# An antibody Fv against a gamma carbonic anhydrase family protein

The target was a gamma carbonic anhydrase family protein, with this sequence: MVQSENIYKFHESIPKLGEDVFLAPGSKIIGDVFIGSNSSIWYNCVLRGDVNFIRVGSNTNIQDGTVVHVSSNGFSATGGGGAPTQIGDNVTIGHNATIHACTINNYSLIGMGAIVLDGAVINEMSFIAAGALVTPKTIVKEEELWAGNPAKYIRKINDKEKKLLLNTPQIYSNLRKQFLKK

The binder was an antibody Fv, whose heavy and light chains began as: VH: EVQLLESGGGLVQPGGSLRLSCAASGFTFENYLMSWVRQAPGKGLEWVSSILLGDVLIYYADSVKGRFTISRDNSKNTLYLQMNSLRAEDTAVYYCARLRYVTPDDGDNEDVWGQGTTVTVSS VL: QAVLTQPASLSASPGASASLTCTLRSGINVGDDSIYWYQQKPGSPPQYLLRYQSDSEKQQGSGVPSRFSGSKDASANAGILLISGLQSEDEADYYCMIWESRRGVFGGGTKLTVL

Predicted complex (target, then binder):
Amino acid sequence: MVQSENIYKFHESIPKLGEDVFLAPGSKIIGDVFIGSNSSIWYNCVLRGDVNFIRVGSNTNIQDGTVVHVSSNGFSATGGGGAPTQIGDNVTIGHNATIHACTINNYSLIGMGAIVLDGAVINEMSFIAAGALVTPKTIVKEEELWAGNPAKYIRKINDKEKKLLLNTPQIYSNLRKQFLKK
Amino acid sequence: EVQLLESGGGLVQPGGSLRLSCAASGFTFENYLMSWVRQAPGKGLEWVSSILLGDVLIYYADSVKGRFTISRDNSKNTLYLQMNSLRAEDTAVYYCARLRYVTPDDGDNEDVWGQGTTVTVSS
Amino acid sequence: QAVLTQPASLSASPGASASLTCTLRSGINVGDDSIYWYQQKPGSPPQYLLRYQSDSEKQQGSGVPSRFSGSKDASANAGILLISGLQSEDEADYYCMIWESRRGVFGGGTKLTVL
């Protein structure tokens, strides 16, 4: 088993990082995980790619305490049949979110404490409100605001929300540079 | 004063290529969505393409997908449109435009249009 | 079905008001989108007039007279450009636009004649 403070091997899979990725103290990245350049994984996050893979794009921020896992989707530990987790570029995932076996597309924002479940698809520039529960196989269309438990369509995102989704990835990209410089 | 100056238009045969340029001045170019909009003779406005942030958020009208490529060079404050496989229906005045997708925090809230450059696709 | 529909022409008298409509197709709710308005005179590029989302979220173009205003008619699923106190220089083509999934979509334009 090859291990650093943040990186853990599982079977033959070692997490792979693009250039200038920040892994905060306490974060754990396990197994078949790829994280694209300039992304940041903040304190005490867990990304566990054991029974399937995790892909994270570039300039994405995954904030403190968030857990990302995958699913065998009805298969046992035999492999090959589960649902992976795929997170695009410039995605913002707020504190203490649970991201499980789903697809989150570019420039989306997942609010703090939200739960996104197996087979859900969060399309580009979508906003999932804090604490929302996105149920399995739910499709959130582009530029939609969804909220609640279970999460429901509320409306299209407004001008302030567009700014938030567009600017937050750059804010975290700049912030991670400061942490990388010590 | 905000200015947009297009160039590179001309006469070209069907199947040919042309590259349009738009020189921008008077604003922080890299912070703005930039667009190409065209107008065929005697017709209305048709949005062609936009590039929002860097090279990631790029969108095309269905009529030009796969033939046209929008790009920008922020160090030169210049917007480009590479037009390949040109067709007669691409004949139009092509406008460089700063079209606001979101309201800016900095208070510069105006859409701005260039004077246009003419592309004629004719055999 | 066109995404935005504008009447091809409209006539009104000097000093009167003109109400230019921009109707969104079924499946797109006017309440969800900012409506952008442009004026174009012959031989000239379009010029920005205003944007309207709501009374609390709107913007007037620099130098555009206050007699130009935007609104929405939810029952007709339409954006509206109101021009009051019509002047001869208001004779022009008027286009509406929305952003639909980050793609710009223009209406067909309305030719306003001031008689």
């Amino acid at each position: 088993m090859v291990q650093s403070e943040n990186i853990y091997k599982f079977h033959e899979s070692i997490p792979k990082l693009g250039e200038d990725v920040f892994l905060a103290p306490g974060s754990k990245i396990i197994g078949d995980v790829f994280i694209g350049s300039n992304s940041s994984i903040w304190y005490n996050c867990v990304l566990r790619g054991d029974v399937n893979f995790i892909r994270v794009g570039s300039n994405t921020n995954i904030q403190d305490g968030t857990v990302v896992h995958v699913s065998s989707n009805g298969f046992s530990a035999t492999g090959g049949g589960g649902a992976p987790t795929q997170i695009g570029d410039n995605v913002t995932i707020g504190h203490n979110a649970t991201i499980h076996a789903c697809t989150i597309n570019n420039y989306s924002l997942i609010g703090m404490g939200a739960i996104v479940l197996d087979g859900a698809v969060i399309n580009e520039m979508s906003f999932i409100a804090a604490g929302a529960l996105v149920t399995p196989k739910t499709i959130v269309k582009e530029e939609e605001l969804w909220a609640g438990n279970p999460a429901k369509y509320i409306r299209k995102i407004n001008d302030k929300e567009k700014k938030l989704l567009l600017n937050t990835p750059q804010i975290y990209s700049n912030l991670r540079k400061q942490f990388l410089k010590k | 004063e905000v200015q947009l100056l297009e160039s590179g238009g001309g006469l070209v045969q069907p199947g040919g290529s042309l590259r349009l340029s738009c020189a921008a001045s008077g604003f922080t170019f890299e912070n703005y969505l930039m667009s190409w909009v065209r107008q065929a003779p005697g017709k209305g406005l048709e949005w062609v393409s936009s590039i929002l942030l860097g090279d990631v958020l790029i969108y095309y009208a269905d009529s030009v997908k796969g033939r046209f490529t929008i790009s920008r060079d922020n160090s030169k404050n210049t917007l480009y449109l590479q037009m390949n496989s040109l067709r007669a229906e691409d004949t139009a005045v092509y406008y460089c435009a700063r079209l606001r997708y979101v309201t800016p925090d900095d208070g510069d809230n105006e859409d701005v249009w260039g004077q246009g450059t003419t592309v004629t696709v004719s055999s | 079905q066109a995404v935005l529909t504008q009447p091809a022409s409209l006539s009104a008298s000097p000093g009167a008001s003109a109400s230019l409509t921009c109707t969104l197709r079924s499946g797109i709710n006017v309440g969800d989108d900012s409506i952008y308005w442009y004026q174009q005179k012959p031989g000239s590029p379009p010029q920005y007039l205003l944007r309207y989302q709501s009374d609390s979220e709107k913007q007037q173009g620099s130098g555009v007279p206050s007699r130009f205003s935007g609104s929405k008619d939810a029952s007709a699923n339409a954006g509206i450009l109101l021009i009051s106190g019509l002047q001869s220089e208001d004779e022009a083509d008027y286009y509406c636009m929305i952003w639909e999934s980050r793609r710009g979509v223009f209406g067909g334009g309305t030719k306003l004649t001031v008689l």

Residues were numbered sequentially along each chain. Every structure and every shift in binding came from computation, and nothing was measured.

The site on the target had a helical stretch carrying D159, K162, K163, L166 and N167, and strand residues Y153 and K156. Its loops supplied Y107, M125 and an acidic patch of E124, E142 and E143. In the starting model, CDR-H3 met the helix, CDR-H2 laid leucines against target Y107 and L166, and CDR-L3 faced the acidic patch.

Each round made substitutions in the working design, meaning the best variant up to that point, and was judged against it.

## The acidic patch and target Y107

Round 1 combined heavy V56L, heavy T103Y and light R102N, and the variant's predicted affinity decreased sharply. Light R102 had formed salt bridges with target E124, E142 and E143 while resting against M125. Heavy T103 had hydrogen-bonded to target D159 and K163, and heavy V56 had only grazed target N90 and Y107. The variant could not be placed reliably on the target. Trading a long, positive arginine for a short, neutral asparagine was a plausible cause, though the heavy substitutions could have contributed.

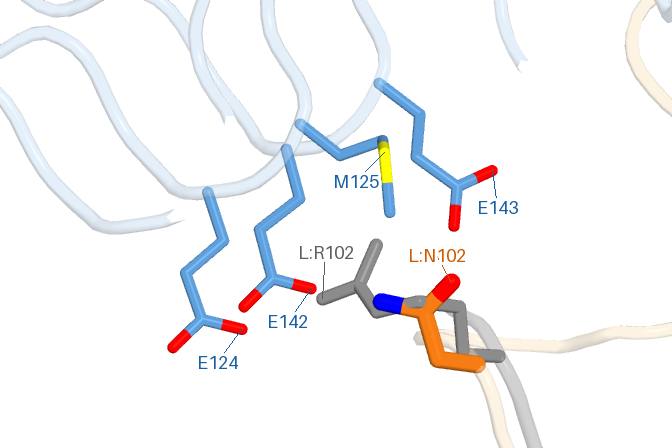
Light R102N with target E124, M125, E142 and E143, the old side chain in gray, the new one in orange and the target residues in blue. Dashes in these pictures mark polar contacts in a single prediction; the text goes by what most predictions agree on, which may be fewer bonds.

In round 2, heavy L53G with light R102N badly hurt predicted binding. Heavy L53 had leaned on the ring of target Y107, and glycine offered no side chain to do so. The charge facing the acidic patch was gone again as well. No dependable complex emerged, and either loss might have been responsible.

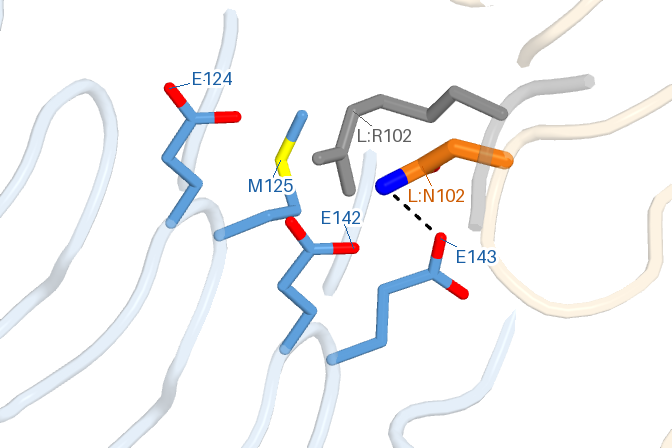
Light R102N beside target E124, M125, E142 and E143.

Round 3 brought heavy V56S, heavy P104V and light W99S, and this variant was modelled as a much weaker binder than the working design. Heavy V56 sat at the fringe of the interface, heavy P104 just brushed target K163, and light W99 had no lasting contact. Those contacts did not explain why the variant lacked a clear binding position. Proline and tryptophan often support loop shape, so the damage may have been indirect.

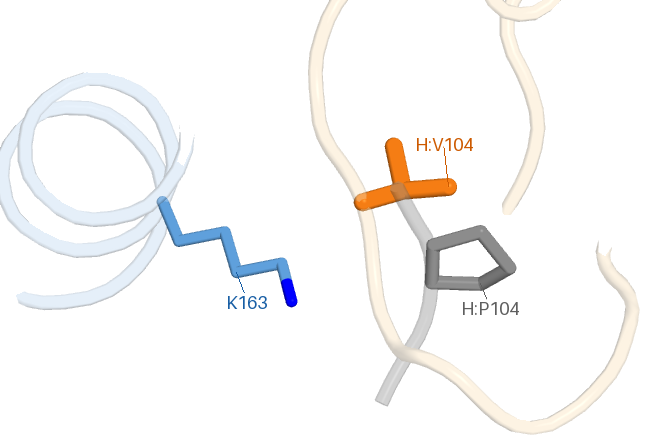
Heavy P104V near target K163, with the variant laid onto the earlier design's pose.

## The target helix and the loops around it

Round 4 made the single substitution heavy D105Y, and computed affinity fell steeply. This CDR-H3 aspartate had formed a salt bridge with target K163. Tyrosine removed the charge and added a bulky ring, and the model no longer settled on a bound arrangement. Either the missing charge or the added bulk could have been the cause.

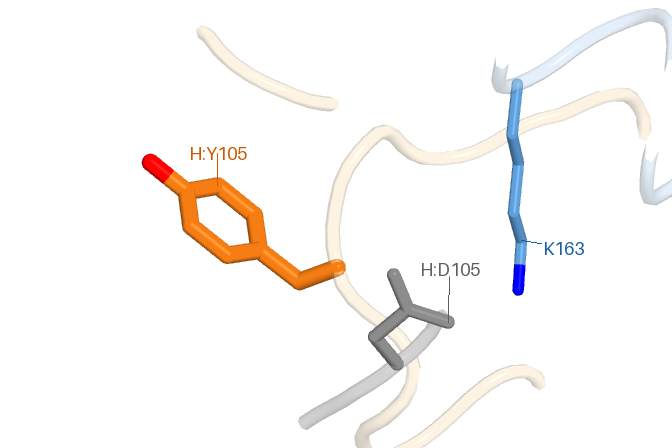
Heavy D105Y next to target K163.

Round 5 tried heavy L53W, heavy Y101W and light E57Y, which were predicted to hurt binding greatly. Heavy Y101 had nestled against target M125, E143 and K162, with a hydrogen bond to E143. Tryptophan, larger and lacking the hydroxyl, may have fitted poorly there, or in place of heavy L53 against target Y107. Light E57Y removed a negative charge close to target D159, but with no trustworthy structure, any benefit stayed hidden. The starting sequence remained the working design.

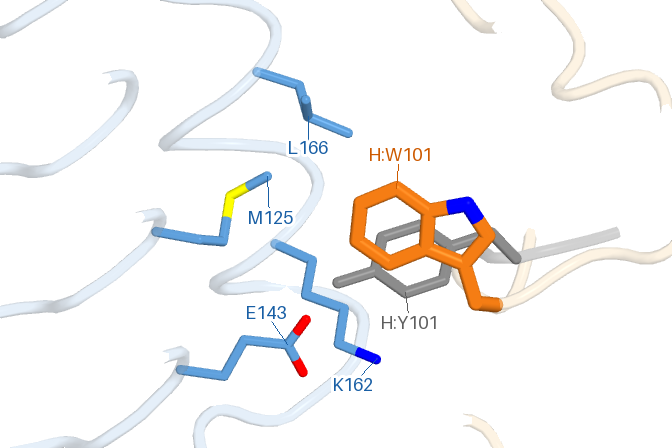
Heavy Y101W among target M125, E143, K162 and L166.

In round 6, the variant with heavy V56A, T103N and P104L was a stronger predicted binder, and it became the working design. Where the proline had skimmed target K163, heavy L104 lay against target L166, a natural hydrophobic pairing. Heavy N103 gave up the threonine's hydrogen bonds and kept only a faint touch on target K163, while heavy A56 stayed marginal beside target Y107.

There were costs elsewhere: heavy D105 lost its salt bridge, heavy V102 left target K163, and heavy Y101 left target M125. The leucine contact may have outweighed all this, but no substitution was tested alone.

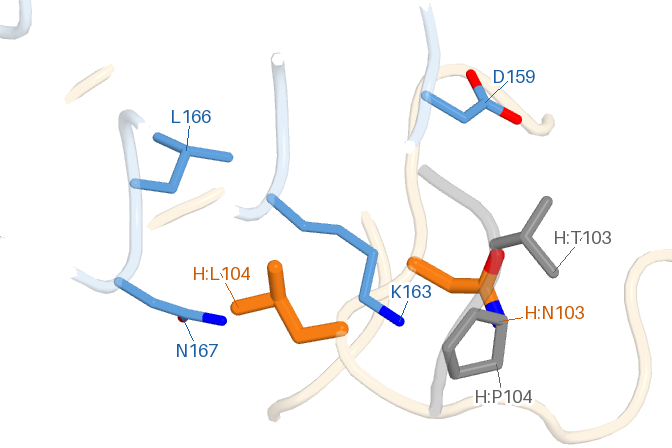
Heavy T103N and P104L with target D159, K163, L166 and N167.

## The light chain loops and the rim of the site

Round 7 introduced heavy L53P, light W99S and light G104A, and expected affinity dropped a long way. Neither light residue had held a steady contact, whereas heavy L53 had rested on target Y107. Proline could have removed that packing and bent CDR-H2, or the light substitutions could have disturbed CDR-L3. The modelled complex was too uncertain to tell.

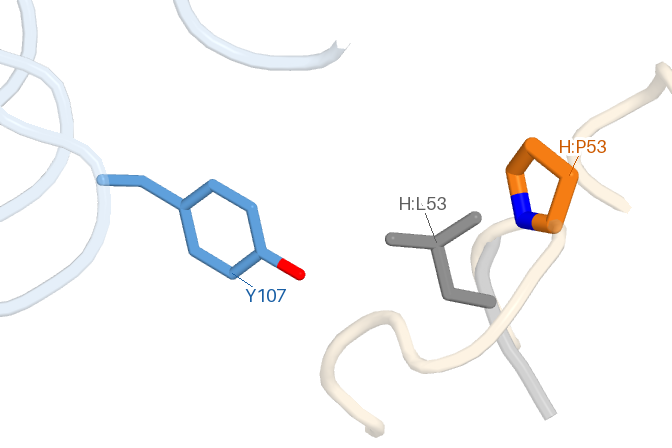
Heavy L53P by target Y107, with the variant superimposed on the earlier design's pose.

Round 8 paired heavy E30G with light D32N, a change that helped predicted binding, and both were carried forward. Heavy position 30, in CDR-H1, had no stable contact before or after. In CDR-L1, light N32 kept the aspartate's packing against target K156 but lost its hydrogen bond to target Y153. Elsewhere, heavy L57 gained contact with target E124, heavy Y101 with target M125, and light S101 with target E142. Both substitutions removed negative charge, which may have suited a site rich in acidic residues, although their shares could not be separated.

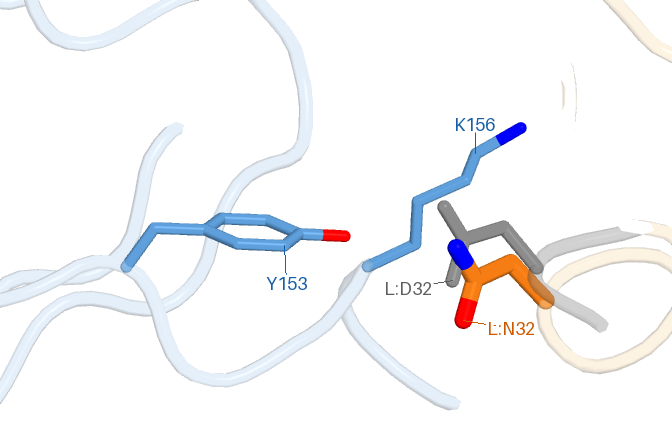
Light D32N alongside target Y153 and K156.

The round 9 variant, heavy L104V with light R102N, was computed to be a far weaker binder than the new working design. Heavy L104 had by then been lying against target K163, and valine shortened its reach. Light R102 had still been bridging the acidic patch, which asparagine was poorly equipped to do. No convincing bound structure remained to distinguish these effects.

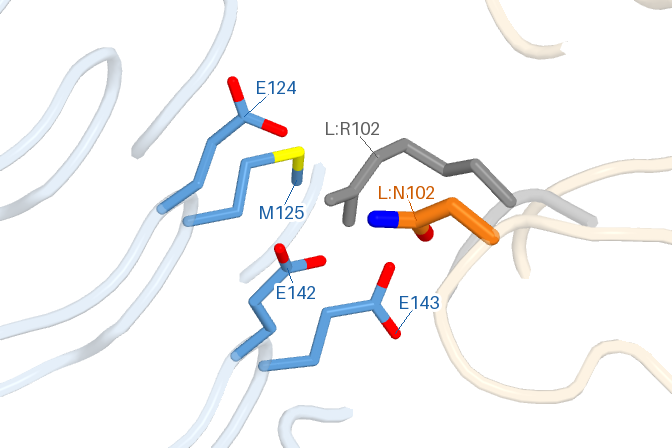
Light R102N with target E124, M125, E142 and E143, the variant placed in the earlier design's pose.

Round 10 tested light E100Y alone, and predicted affinity decreased greatly. This CDR-L3 glutamate had made no persistent contact with the target, yet the tyrosine variant could not be positioned with confidence. The contacts offered no explanation.

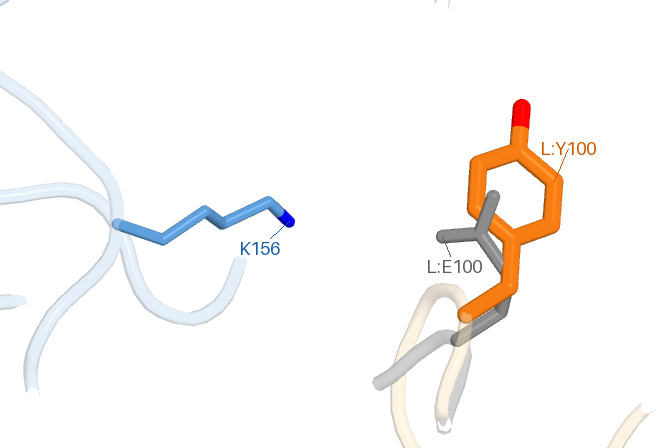
Light E100Y and target K156.

## The middle of CDR-H3

In round 11, heavy N103W severely hurt modelled binding. The asparagine had by this stage made a backbone hydrogen bond with target K163. Such a bond needs no particular side chain, but it does need the loop to lie close. A large indole may have prevented that, although the variant gave no reliable structure to check.

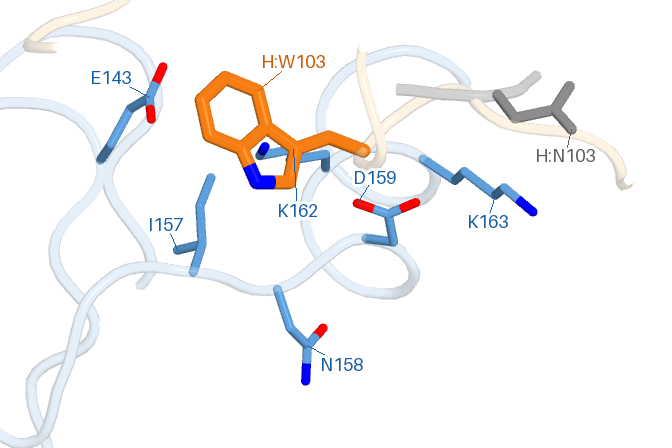
Heavy N103W amid target E143, D159, K162 and K163, with the variant overlaid on the earlier design's pose.

Round 12 tried heavy N103I, and this variant was a much weaker predicted binder. Isoleucine only glanced off target K163, without the backbone hydrogen bond. Heavy Y101 also lost its backbone bond to target K162, heavy L57 parted from target E124, and light S101 from target E142. Together with the tryptophan result, this suggested that the position preferred a small polar side chain.

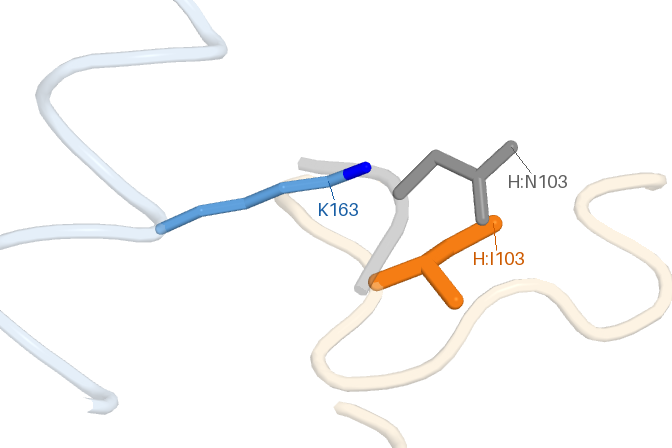
Heavy N103I beside target K163.

Round 13 combined heavy Y101R, heavy D105W and light D33W, and computed affinity plunged. Heavy Y101 had been fitted against target M125, E143 and K162. Arginine might have paired with that glutamate, but it removed the ring and brought positive charge toward the lysine. Light D33W also removed a salt bridge with target K156, while heavy D105 had no regular partner to lose. The binding mode was unresolved, and so was the blame.

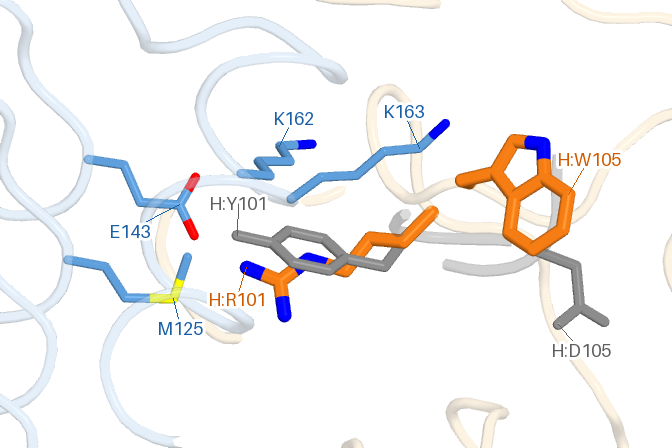
Heavy Y101R and D105W with target M125, E143, K162 and K163, the variant laid onto the earlier design's pose.

## CDR-H2 and the target's acidic residues

Round 14 made heavy L57S, which hurt predicted binding by a wide margin. The leucine had covered target Y107 and E124, whereas serine hydrogen-bonded to target N106 and E124. The interface rearranged. Heavy V102 reached target L166, light R51 formed a salt bridge with target D159, and light E57 pressed against that same aspartate. Meanwhile heavy Y101 lost its backbone bond to target K162, and light S101 and R102 lost packing against target E142 and E143, respectively. The new polar contacts apparently could not replace what the leucine had supported.

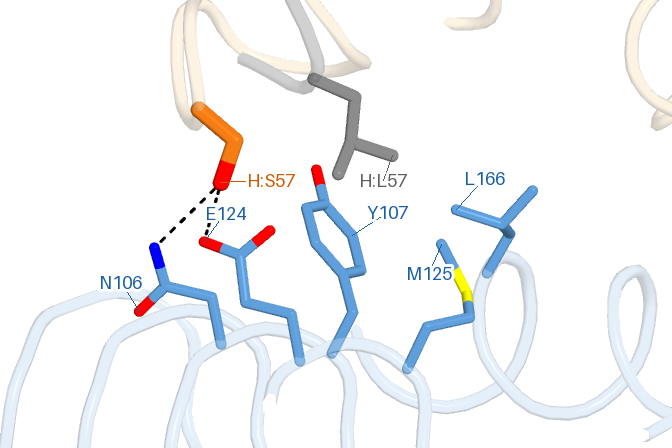
Heavy L57S with target N106, Y107, E124, M125 and L166.

In round 15, the variant with heavy N31Y, heavy A56T and light R102N was expected to bind far more weakly than the working design. Heavy N31 had no consistent contact and heavy A56 scarcely reached target Y107, so the salt bridges of light R102 were the most obvious loss. As in the earlier rounds with this light substitution, no credible complex formed, but again it had not been made alone.

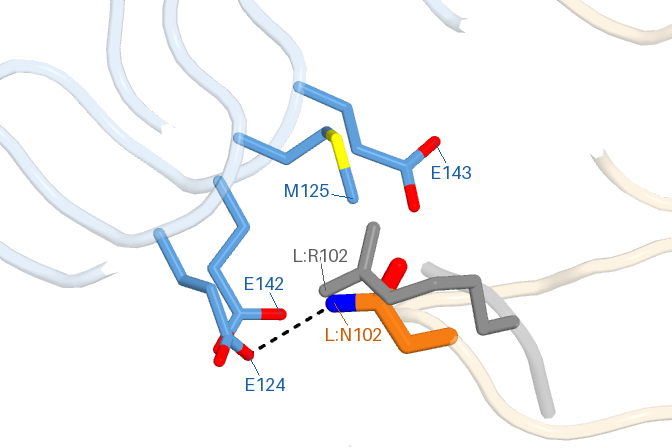
Light R102N facing target E124, M125, E142 and E143.

Round 16 paired heavy Y101D with light S101N, and modelled affinity decreased steeply. Aspartate removed the ring that had lain against target M125 and K162, and offered a negative charge to target E143, the tyrosine's hydrogen-bond partner. Light S101 had sat against target E142, where asparagine may have been too large. Both readings were tentative, since the variant's placement was uncertain.

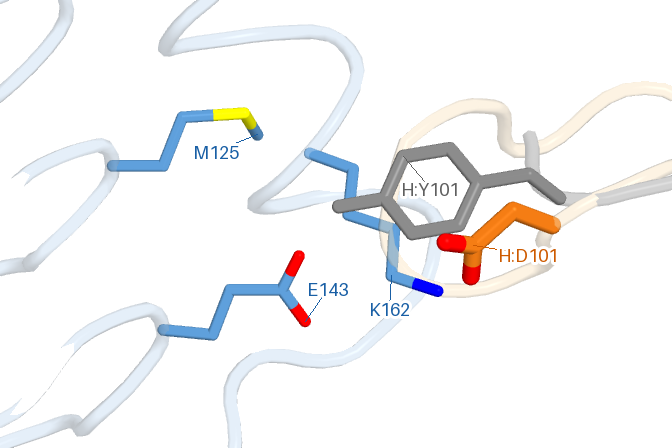
Heavy Y101D near target M125, E143 and K162, with the variant set onto the earlier design's pose.

In round 17, heavy R100Y helped predicted binding and was kept. The CDR-H3 arginine had formed a salt bridge with target D159, and tyrosine both hydrogen-bonded to that residue and packed against it. Further along the loop, the backbone bond to target K163 passed from heavy N103 to heavy D105, and heavy L104 came away from that lysine. A ring with a polar tip seemed to fit here better than a flexible charged chain.

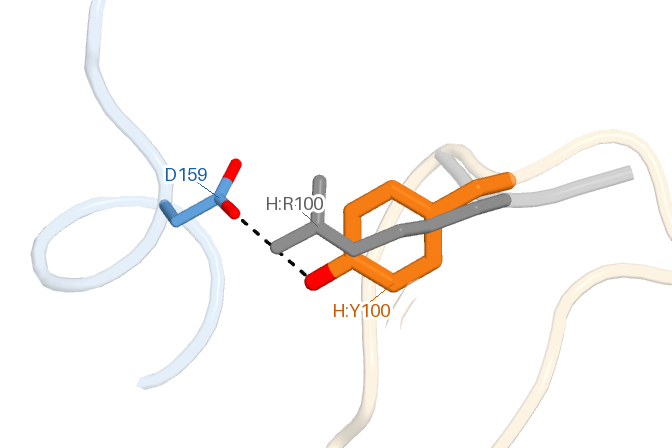
Heavy R100Y beside target D159.

## The whole interface

The best design overall came from round 17: VH: EVQLLESGGGLVQPGGSLRLSCAASGFTFGNYLMSWVRQAPGKGLEWVSSILLGDALIYYADSVKGRFTISRDNSKNTLYLQMNSLRAEDTAVYYCARLYYVNLDDGDNEDVWGQGTTVTVSS VL: QAVLTQPASLSASPGASASLTCTLRSGINVGNDSIYWYQQKPGSPPQYLLRYQSDSEKQQGSGVPSRFSGSKDASANAGILLISGLQSEDEADYYCMIWESRRGVFGGGTKLTVL

It carried heavy E30G, V56A, R100Y, T103N and P104L, together with light D32N. Its predicted binding ranked far above that of the start, and its interface was modelled with confidence.

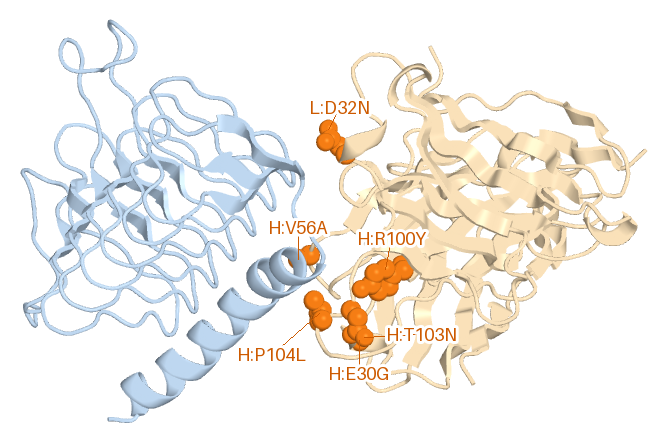
The whole final complex, with the target in pale blue, the binder in pale orange and the side chains that differ from the start as orange spheres.

So what did this target want? At the acidic patch, the predictions favored long, positive side chains. Light R102 bridged target E124, E142 and E143, and light R103 joined it at target E142 in the final model.

Along the helix, they favored tyrosines able to pack and hydrogen-bond at once: heavy Y100 at target D159, and heavy Y101 among target M125, E143 and K162. The preferred loop also had a small polar residue at heavy 103, a leucine at heavy 104 against target L166, and heavy D106 paired with target K163.

In CDR-H2, the favored design kept heavy L52 on target L166, heavy L53 and L57 on target Y107, and heavy Y59 hydrogen-bonded to target E124. On the strand, neutral light N32 rested against target K156 and ended with a hydrogen bond to target Y153.

The clearest warnings came from single substitutions: bulky or branched hydrophobic residues at heavy 103, serine at heavy 57, and tyrosine at heavy 105 or light 100. The predictions also disfavored every variant that replaced light R102, light W99, heavy L53 or heavy Y101, although those residues were only ever changed alongside others.